Mutating a nanobody against a bacterial DUF2188 protein

The target is a bacterial DUF2188 domain-containing protein, or possibly one domain of it: MPAQERPKLKVYEVAPDPKGGWRGAALGSSRAVAKGATKELVVKRTISAAKRQPAASVRIKGRDGRVQEERTYPRRADPSSSSR

The starting nanobody, numbered sequentially along the chain: EVQLVESGGGLVQPGGSLRLSCAASGSTSGINAKAWYRQAPGKGRELVAGIQSSGSTDYADSVKGRFTISRDNAKNTLYLQMNSLRPEDTAVYYCAFIAVNYAELYIDIYWGQGTLVTVSS

Co-folded model of the target and the binder:
Amino acid sequence: MPAQERPKLKVYEVAPDPKGGWRGAALGSSRAVAKGATKELVVKRTISAAKRQPAASVRIKGRDGRVQEERTYPRRADPSSSSR
Amino acid sequence: EVQLVESGGGLVQPGGSLRLSCAASGSTSGINAKAWYRQAPGKGRELVAGIQSSGSTDYADSVKGRFTISRDNAKNTLYLQMNSLRPEDTAVYYCAFIAVNYAELYIDIYWGQGTLVTVSS
Repeated sequence: MPAQERPKLKVYEVAPDPKGGWRGAALGSSRAVAKGATKELVVKRTISAAKRQPAASVRIKGRDGRVQEERTYPRRADPSSSSR
Repeated sequence: EVQLVESGGGLVQPGGSLRLSCAASGSTSGINAKAWYRQAPGKGRELVAGIQSSGSTDYADSVKGRFTISRDNAKNTLYLQMNSLRPEDTAVYYCAFIAVNYAELYIDIYWGQGTLVTVSS
């Protein structure tokens, strides 16, 4: 049983959308995983996407563009993971 | 390096309670999140509860309202209070401490060796 694992991290960001509302996306991606009128809804949806990754972090920005909170989601729960 | 030791597992009747502890030793600087996972026989490891450095908590739907994650940062100890236990909660429970490296885009997950919880019906 390994005492330590080092999975690759996928980073998501939730920020105000220039076109209005809020946007959640993987860092560096042009495609949003969530858009919506409220920060709370977009954060929830972005976290849902992050939890499907082997390891992910969600960085949540305020309207001033500063990161206000970080949430980290290690290892998705997938017991049938004979993934390649 | 972080080393984790779980304790508090055992045999309990349905409806009973257990409190799991996870004692950490070594350097815990840089830990961003802590969590409990469990692995039932013949199944994969699943997240049970997590707590972020901010104190934000998250729970698997199957344990919400019954389990409570908590921590004592001064003692480097993570806890899981398990109430209203059911036979389907039977599993080996593992604690995990998680450090994020944004510069290199990986996380380090430090695992304990596990503590067995058996809920007999």

Every structure here, and every gain, loss or tie in binding, is computed rather than measured.

The first variant is L105I+Y110A, both in the binder's CDR3 loop. Leu105 makes a backbone hydrogen bond with the target's Leu9, and Tyr110 rests against the target's Gln4. The variant shows poorer predicted binding, and its position on the target is uncertain. Branching near the backbone at 105 or losing the ring at 110 could be responsible. The starting design remains the running best.

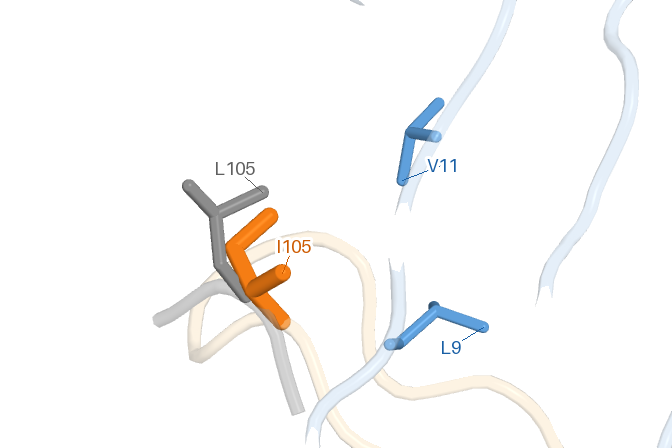
L105I beside the target's Leu9 and Val11, with the old side chain gray, the new one orange and target residues blue. In every panel, a dashed line is a polar contact in that particular model; the text counts only contacts that most of the models share.

D58E lengthens the binder's Asp58, a CDR2 residue that forms a salt bridge with the target's Lys51. The computed binding call is no change. Glutamate keeps the bridge, which suggests that the flexible lysine can accommodate either acid. Asp58 stays.

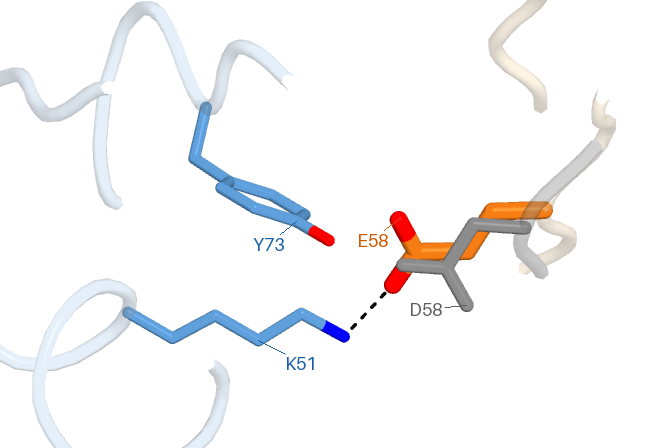
D58E with the target's Lys51 and Tyr73.

Next is S56I+I107L. In CDR2, Ser56 hydrogen-bonds to the target's Glu69. In CDR3, Ile107 bonds through its backbone to the target's Pro7 and nestles among Pro7, Leu9, Ala55 and Pro74. Versus the running best, the pair is predicted to bind better. Ile56 trades the hydrogen bond for contact with the target's Arg71, while Leu107 keeps the old contacts and adds the target's Thr72. Either could help by burying more nonpolar surface. Both go into the new running best.

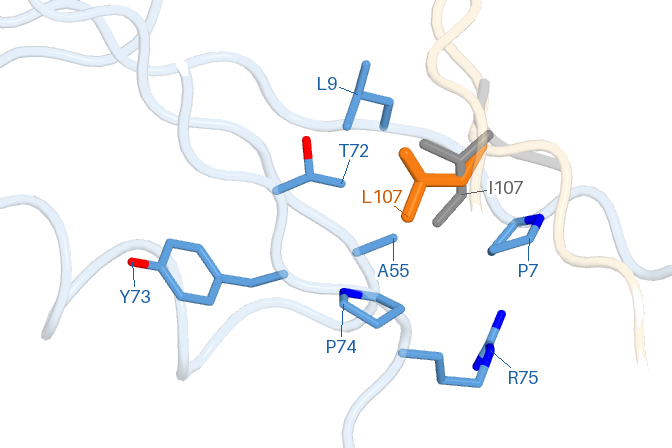
I107L among the target's Pro7, Leu9, Ala55, Thr72 and Pro74.

L107I restores isoleucine to that hydrophobic patch, where Leu107 reaches the target's Thr72, and leaves Ile56 in place. For this binder, the modelled association is disfavored relative to the running best. The Thr72 contact disappears. Leucine therefore contributes in its own right, probably because branching farther from the backbone fits the patch better, and it is retained.

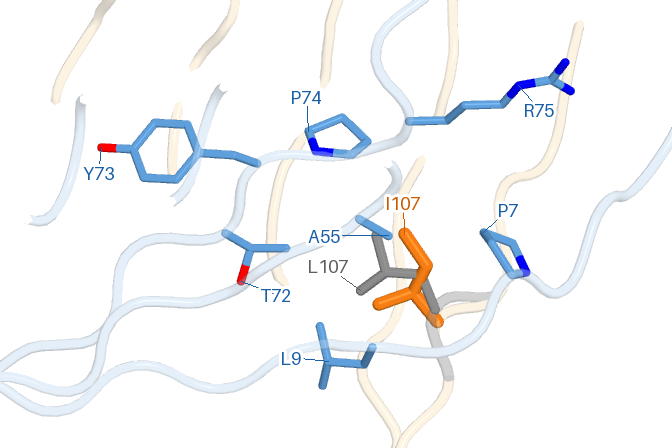
L107I among the target's Pro7, Leu9, Ala55, Thr72 and Pro74.

I98T puts a smaller, more polar residue in CDR3, where Ile98 lies against the target's Pro74. The variant shows unchanged predicted binding. Threonine still touches the proline, so a short branched side chain seems sufficient. The running best keeps Ile98.

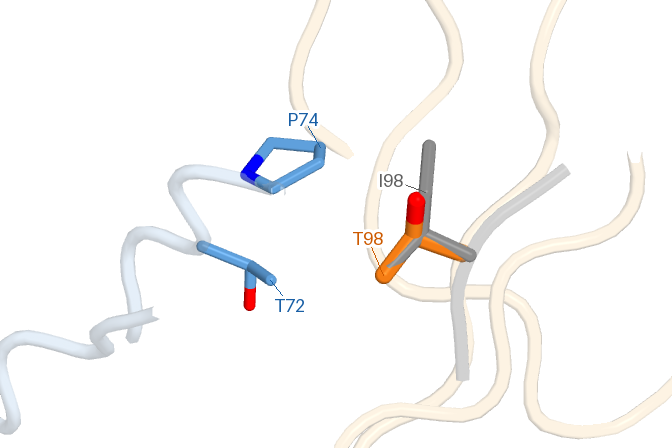
I98T next to the target's Thr72 and Pro74.

Y102W enlarges a CDR3 ring. Tyr102 lies across the target's Leu9, Val11, Arg59 and Glu70, and hydrogen-bonds to Ser57 and Glu70. The predicted call is no change. Tryptophan gives up the hydrogen bonds and Leu9 but still covers Val11, Arg59 and Glu70. Its broader face may make up the difference. Tyr102 stays.

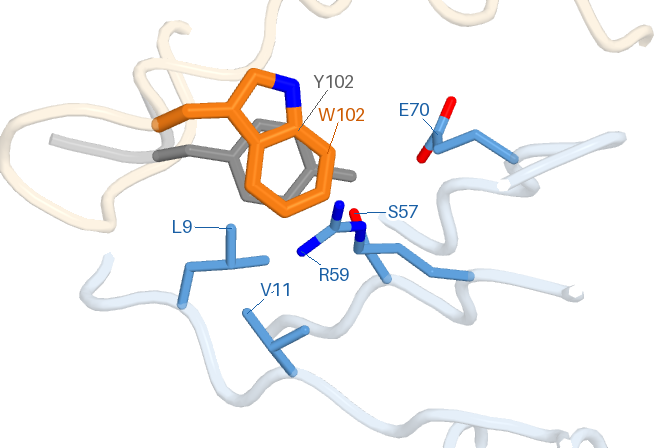
Y102W with the target's Leu9, Val11, Ser57, Arg59 and Glu70.

I98R+Y106F alters two CDR3 residues: Ile98, beside the target's Pro74, and Tyr106, which leans on the target's Arg6. Versus the running best, it is expected to bind worse. Arg98 still meets Pro74 and Phe106 adds the target's Lys8, but the binder's Ile56 loses Arg71 and its Leu107 no longer nestles against Pro7. The interface seems to shift, though this variant alone cannot say which mutation is responsible. Neither is kept.

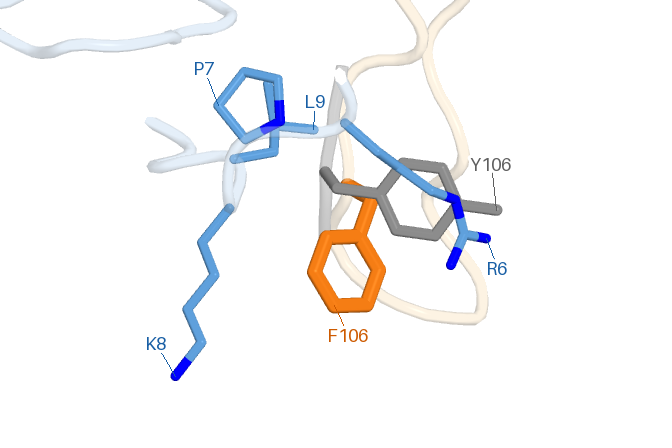
Y106F beside the target's Arg6, Pro7, Lys8 and Leu9.

L107K+Y110D introduces two charges, replacing Leu107 in the target's hydrophobic patch and Tyr110 beside the target's Gln4. The computed association is strongly disfavored relative to the running best, and no reliable arrangement of the complex emerges. Burying lysine among prolines and a leucine would plausibly be costly, but the aspartate may contribute too. Both are dropped.

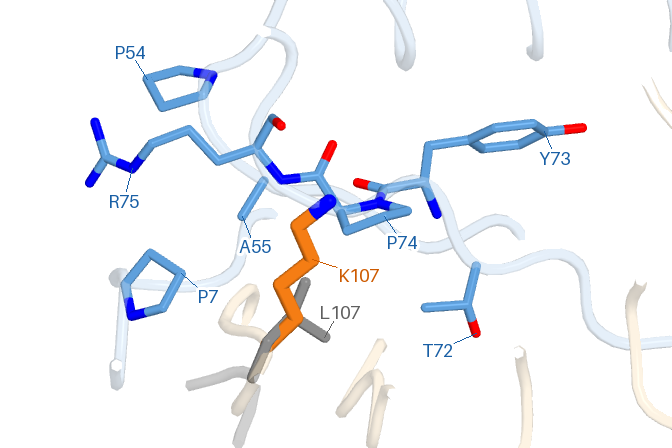
L107K, laid onto the earlier design's pose, near the target's Pro7, Ala55, Thr72 and Pro74.

I98R now appears alone, again replacing the isoleucine against the target's Pro74. The variant shows poorer predicted binding and is set aside. Arginine only grazes the target's Thr72, Tyr73 and Pro74, and the binder's Ile56 again loses Arg71. A long, charged side chain apparently fits badly here, which could account for the earlier loss with I98R+Y106F.

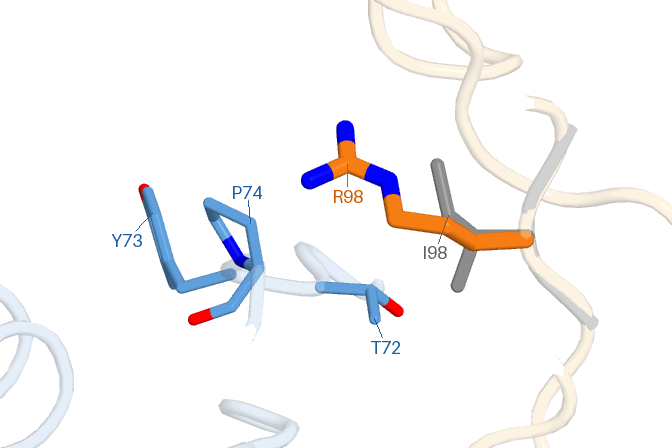
I98R near the target's Thr72, Tyr73 and Pro74.

L107W brings a large ring to the patch where Leu107 touches the target's Pro7, Leu9, Ala55, Thr72 and Pro74. The modelled binding call is a loss. Tryptophan reaches the target's Tyr73, but gives up Leu9 and the backbone hydrogen bond to Pro7. Its bulk probably pushes the two backbones out of alignment, and Leu107 stays.

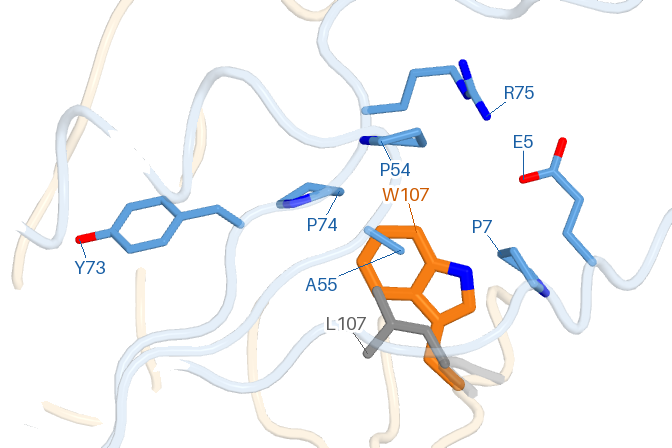
L107W among the target's Pro7, Ala55, Tyr73 and Pro74.

Y106F, on its own this time, removes the hydroxyl from the ring that leans on the target's Arg6. Versus the running best, it is predicted to bind about equally well. Phenylalanine keeps that contact, so the hydroxyl looks dispensable, and Arg98 looks the likelier cause of the double mutant's loss. The running best is unchanged.

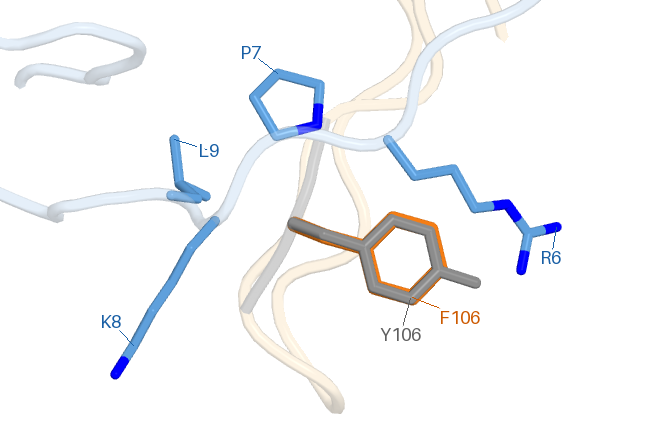
Y106F on its own, with the target's Arg6, Pro7, Lys8 and Leu9.

Y106R exchanges the same tyrosine, still against the target's Arg6, for a positively charged residue. For the binder carrying it, the predicted association is favored over the running best. Arg106 hydrogen-bonds to the backbone of Arg6 and lies along both Arg6 and Pro7. These contacts seem to outweigh having two like charges close together. Arg106 joins Ile56 and Leu107 in the running best.

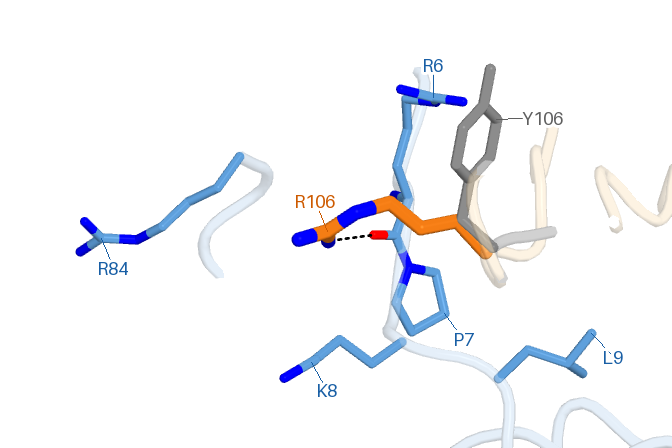
Y106R with the target's Arg6, Pro7, Lys8, Leu9 and Arg84.

I98V trims one carbon from the isoleucine touching the target's Pro74. The variant shows essentially unchanged computed binding. Valine holds the contact, as threonine did, which supports the idea that any of these compact, branched side chains will serve. Ile98 is retained.

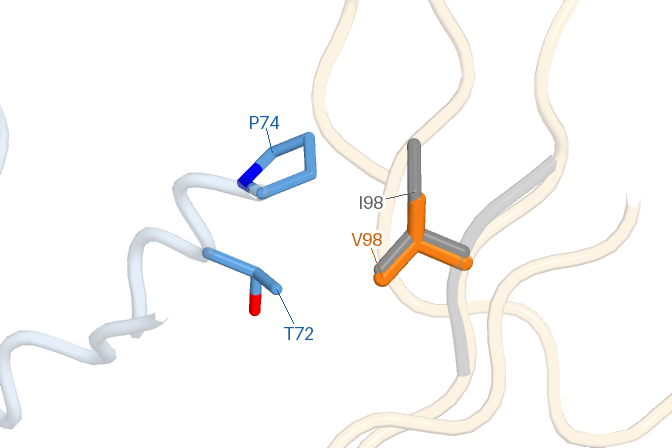
I98V beside the target's Thr72 and Pro74.

A99G+R106Y changes CDR3's Ala99, which has no lasting contact with the target, and Arg106, which bonds to the backbone of the target's Arg6. The predicted call is a loss. Tyrosine touches Arg6 without that bond or the Pro7 contact, and the binder's Glu104 loses its salt bridge to Arg6. This fits the earlier preference for arginine, although glycine may also loosen the loop. Neither mutation is carried forward.

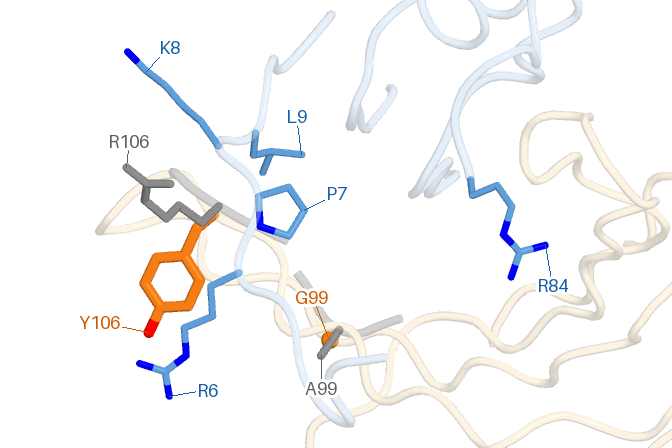
R106Y and A99G, with the target's Arg6, Pro7, Lys8 and Leu9.

Y102Q replaces the tyrosine that covers the target's Leu9, Val11, Arg59 and Glu70 and bonds to Ser57 and Glu70. Versus the running best, it is expected to bind worse. Glutamine hydrogen-bonds to Arg59 and Glu70 but loses the ring's close packing. Since tryptophan was tolerated without hydrogen bonds, aromatic surface is probably what counts most here. Tyr102 remains.

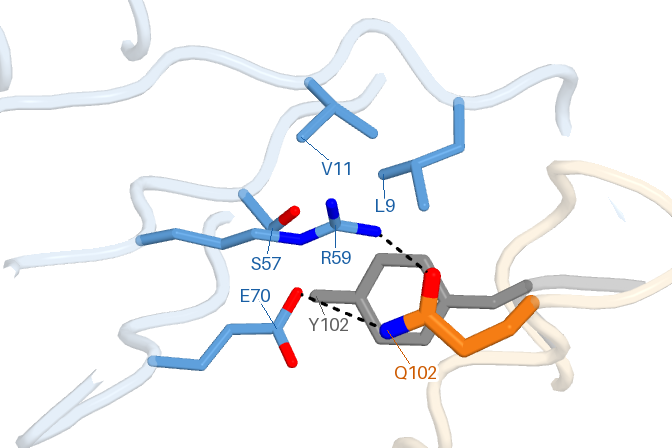
Y102Q with the target's Leu9, Val11, Ser57, Arg59 and Glu70.

Q52F goes to CDR2, where Gln52 lies along the target's Arg71 and hydrogen-bonds to the backbone of Thr72. For this binder, the modelled association is heavily disfavored relative to the running best. Phenylalanine touches the target's Arg71 and Tyr73 but cannot make the bond. It likely leaves a polar backbone group covered and unpartnered, and may crowd the site too. Gln52 is kept.

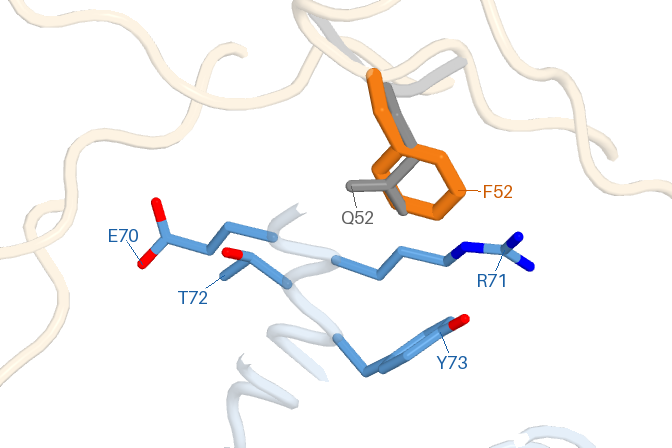
Q52F against the target's Glu70, Arg71, Thr72 and Tyr73.

V100E places an acid in CDR3 where Val100 sits against the target's Thr72. The variant shows far poorer predicted binding, with no dependable placement on the target, so there are no new contacts to interpret. One plausible explanation is that a snug site near the target's Leu9 and Glu70 cannot accept a negative charge. Val100 stays.

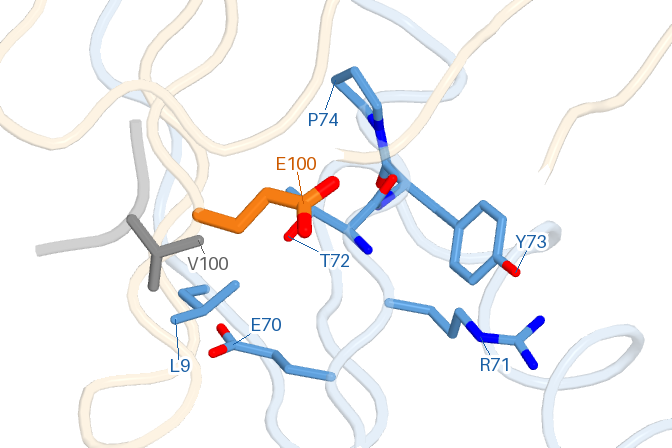
V100E, laid onto the earlier design's pose, near the target's Leu9, Glu70, Thr72 and Pro74.

A33L enlarges Ala33, a CDR1 residue that only brushes the target's Thr72. The computed binding call is a large gain. Leucine settles against the target's Thr72 and Pro74, apparently filling space that alanine left empty. In the binder's framework, Tyr37 shifts its hydrogen bond from the backbone of the target's Pro74 to that of Arg75, and Arg45 gains a backbone bond to the target's Asp78. Leu33 enters the running best.

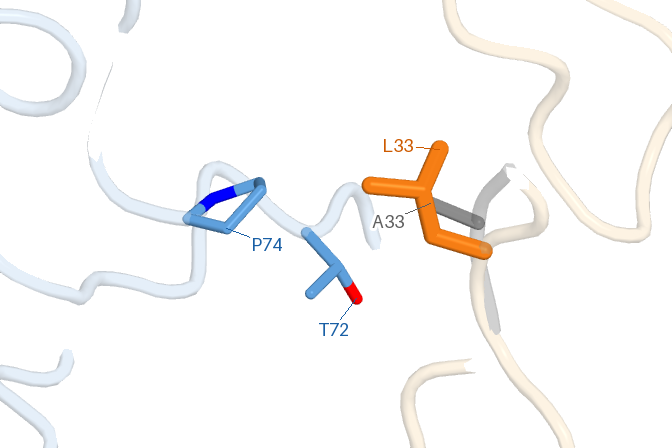
A33L beside the target's Thr72 and Pro74.

L33Q puts a polar side chain of similar size where Leu33 meets the target's Thr72 and Pro74. Versus the running best, it is predicted to bind far worse. Glutamine keeps both contacts and even adds a hydrogen bond to the Thr72 backbone, while the binder's Ile56 loses the target's Arg71. The new bond probably fails to repay the cost of stripping water from an amide in a spot suited to hydrocarbon. Leu33 is retained.

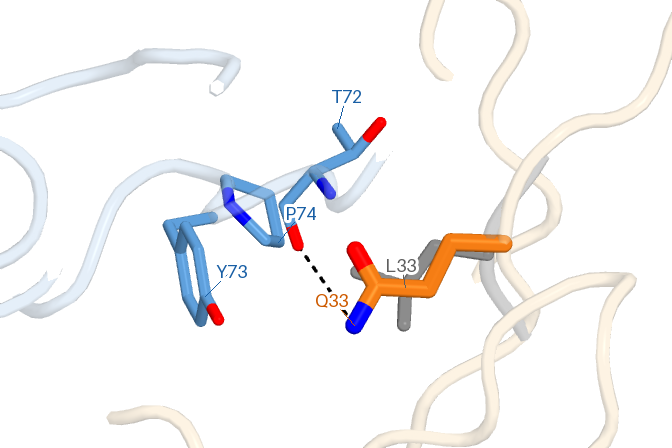
L33Q with the target's Thr72, Tyr73 and Pro74.

The best design overall carries A33L+S56I+Y106R+I107L. It is predicted to bind far better than the starting nanobody, with a confidently modelled interface.

Its sequence is: EVQLVESGGGLVQPGGSLRLSCAASGSTSGINLKAWYRQAPGKGRELVAGIQSSGITDYADSVKGRFTISRDNAKNTLYLQMNSLRPEDTAVYYCAFIAVNYAELRLDIYWGQGTLVTVSS

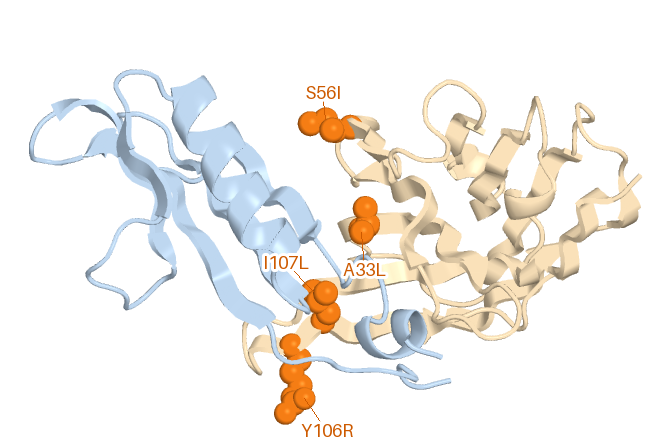
The final complex, with the target pale blue, the binder pale orange and side chains that differ from the start as orange spheres.

What this target seems to want most is well-fitted nonpolar contact around its Thr72 and Pro74 and the adjoining Pro7, Leu9 and Ala55. The predictions favor leucine at binder positions 33 and 107, valine over glutamate at 100, and a compact branched residue at 98, whether isoleucine, valine or threonine. At 102 they favor an aromatic ring, tyrosine or tryptophan, over the target's Val11, Arg59 and Glu70. Ile56 contacts the target's Arg71, but its own contribution remains unresolved.

The favored polar contacts are largely with the target's backbone. The binder's Gln52 bonds to Thr72, its Arg106 bonds to Arg6, and the CDR3 backbone at 105, 107 and 109 pairs with the target's N-terminal stretch. Either acid at binder position 58 can meet the target's Lys51.

The predictions argue against glutamine at 33 or 102, phenylalanine at 52, arginine at 98, glutamate at 100, and isoleucine or tryptophan at 107. They also disfavor the two variants that remove Tyr110, though each carries a second mutation. Across these variants, extra bulk is favored where it appears to fill a gap, and disfavored where it costs a hydrogen bond to the target's backbone.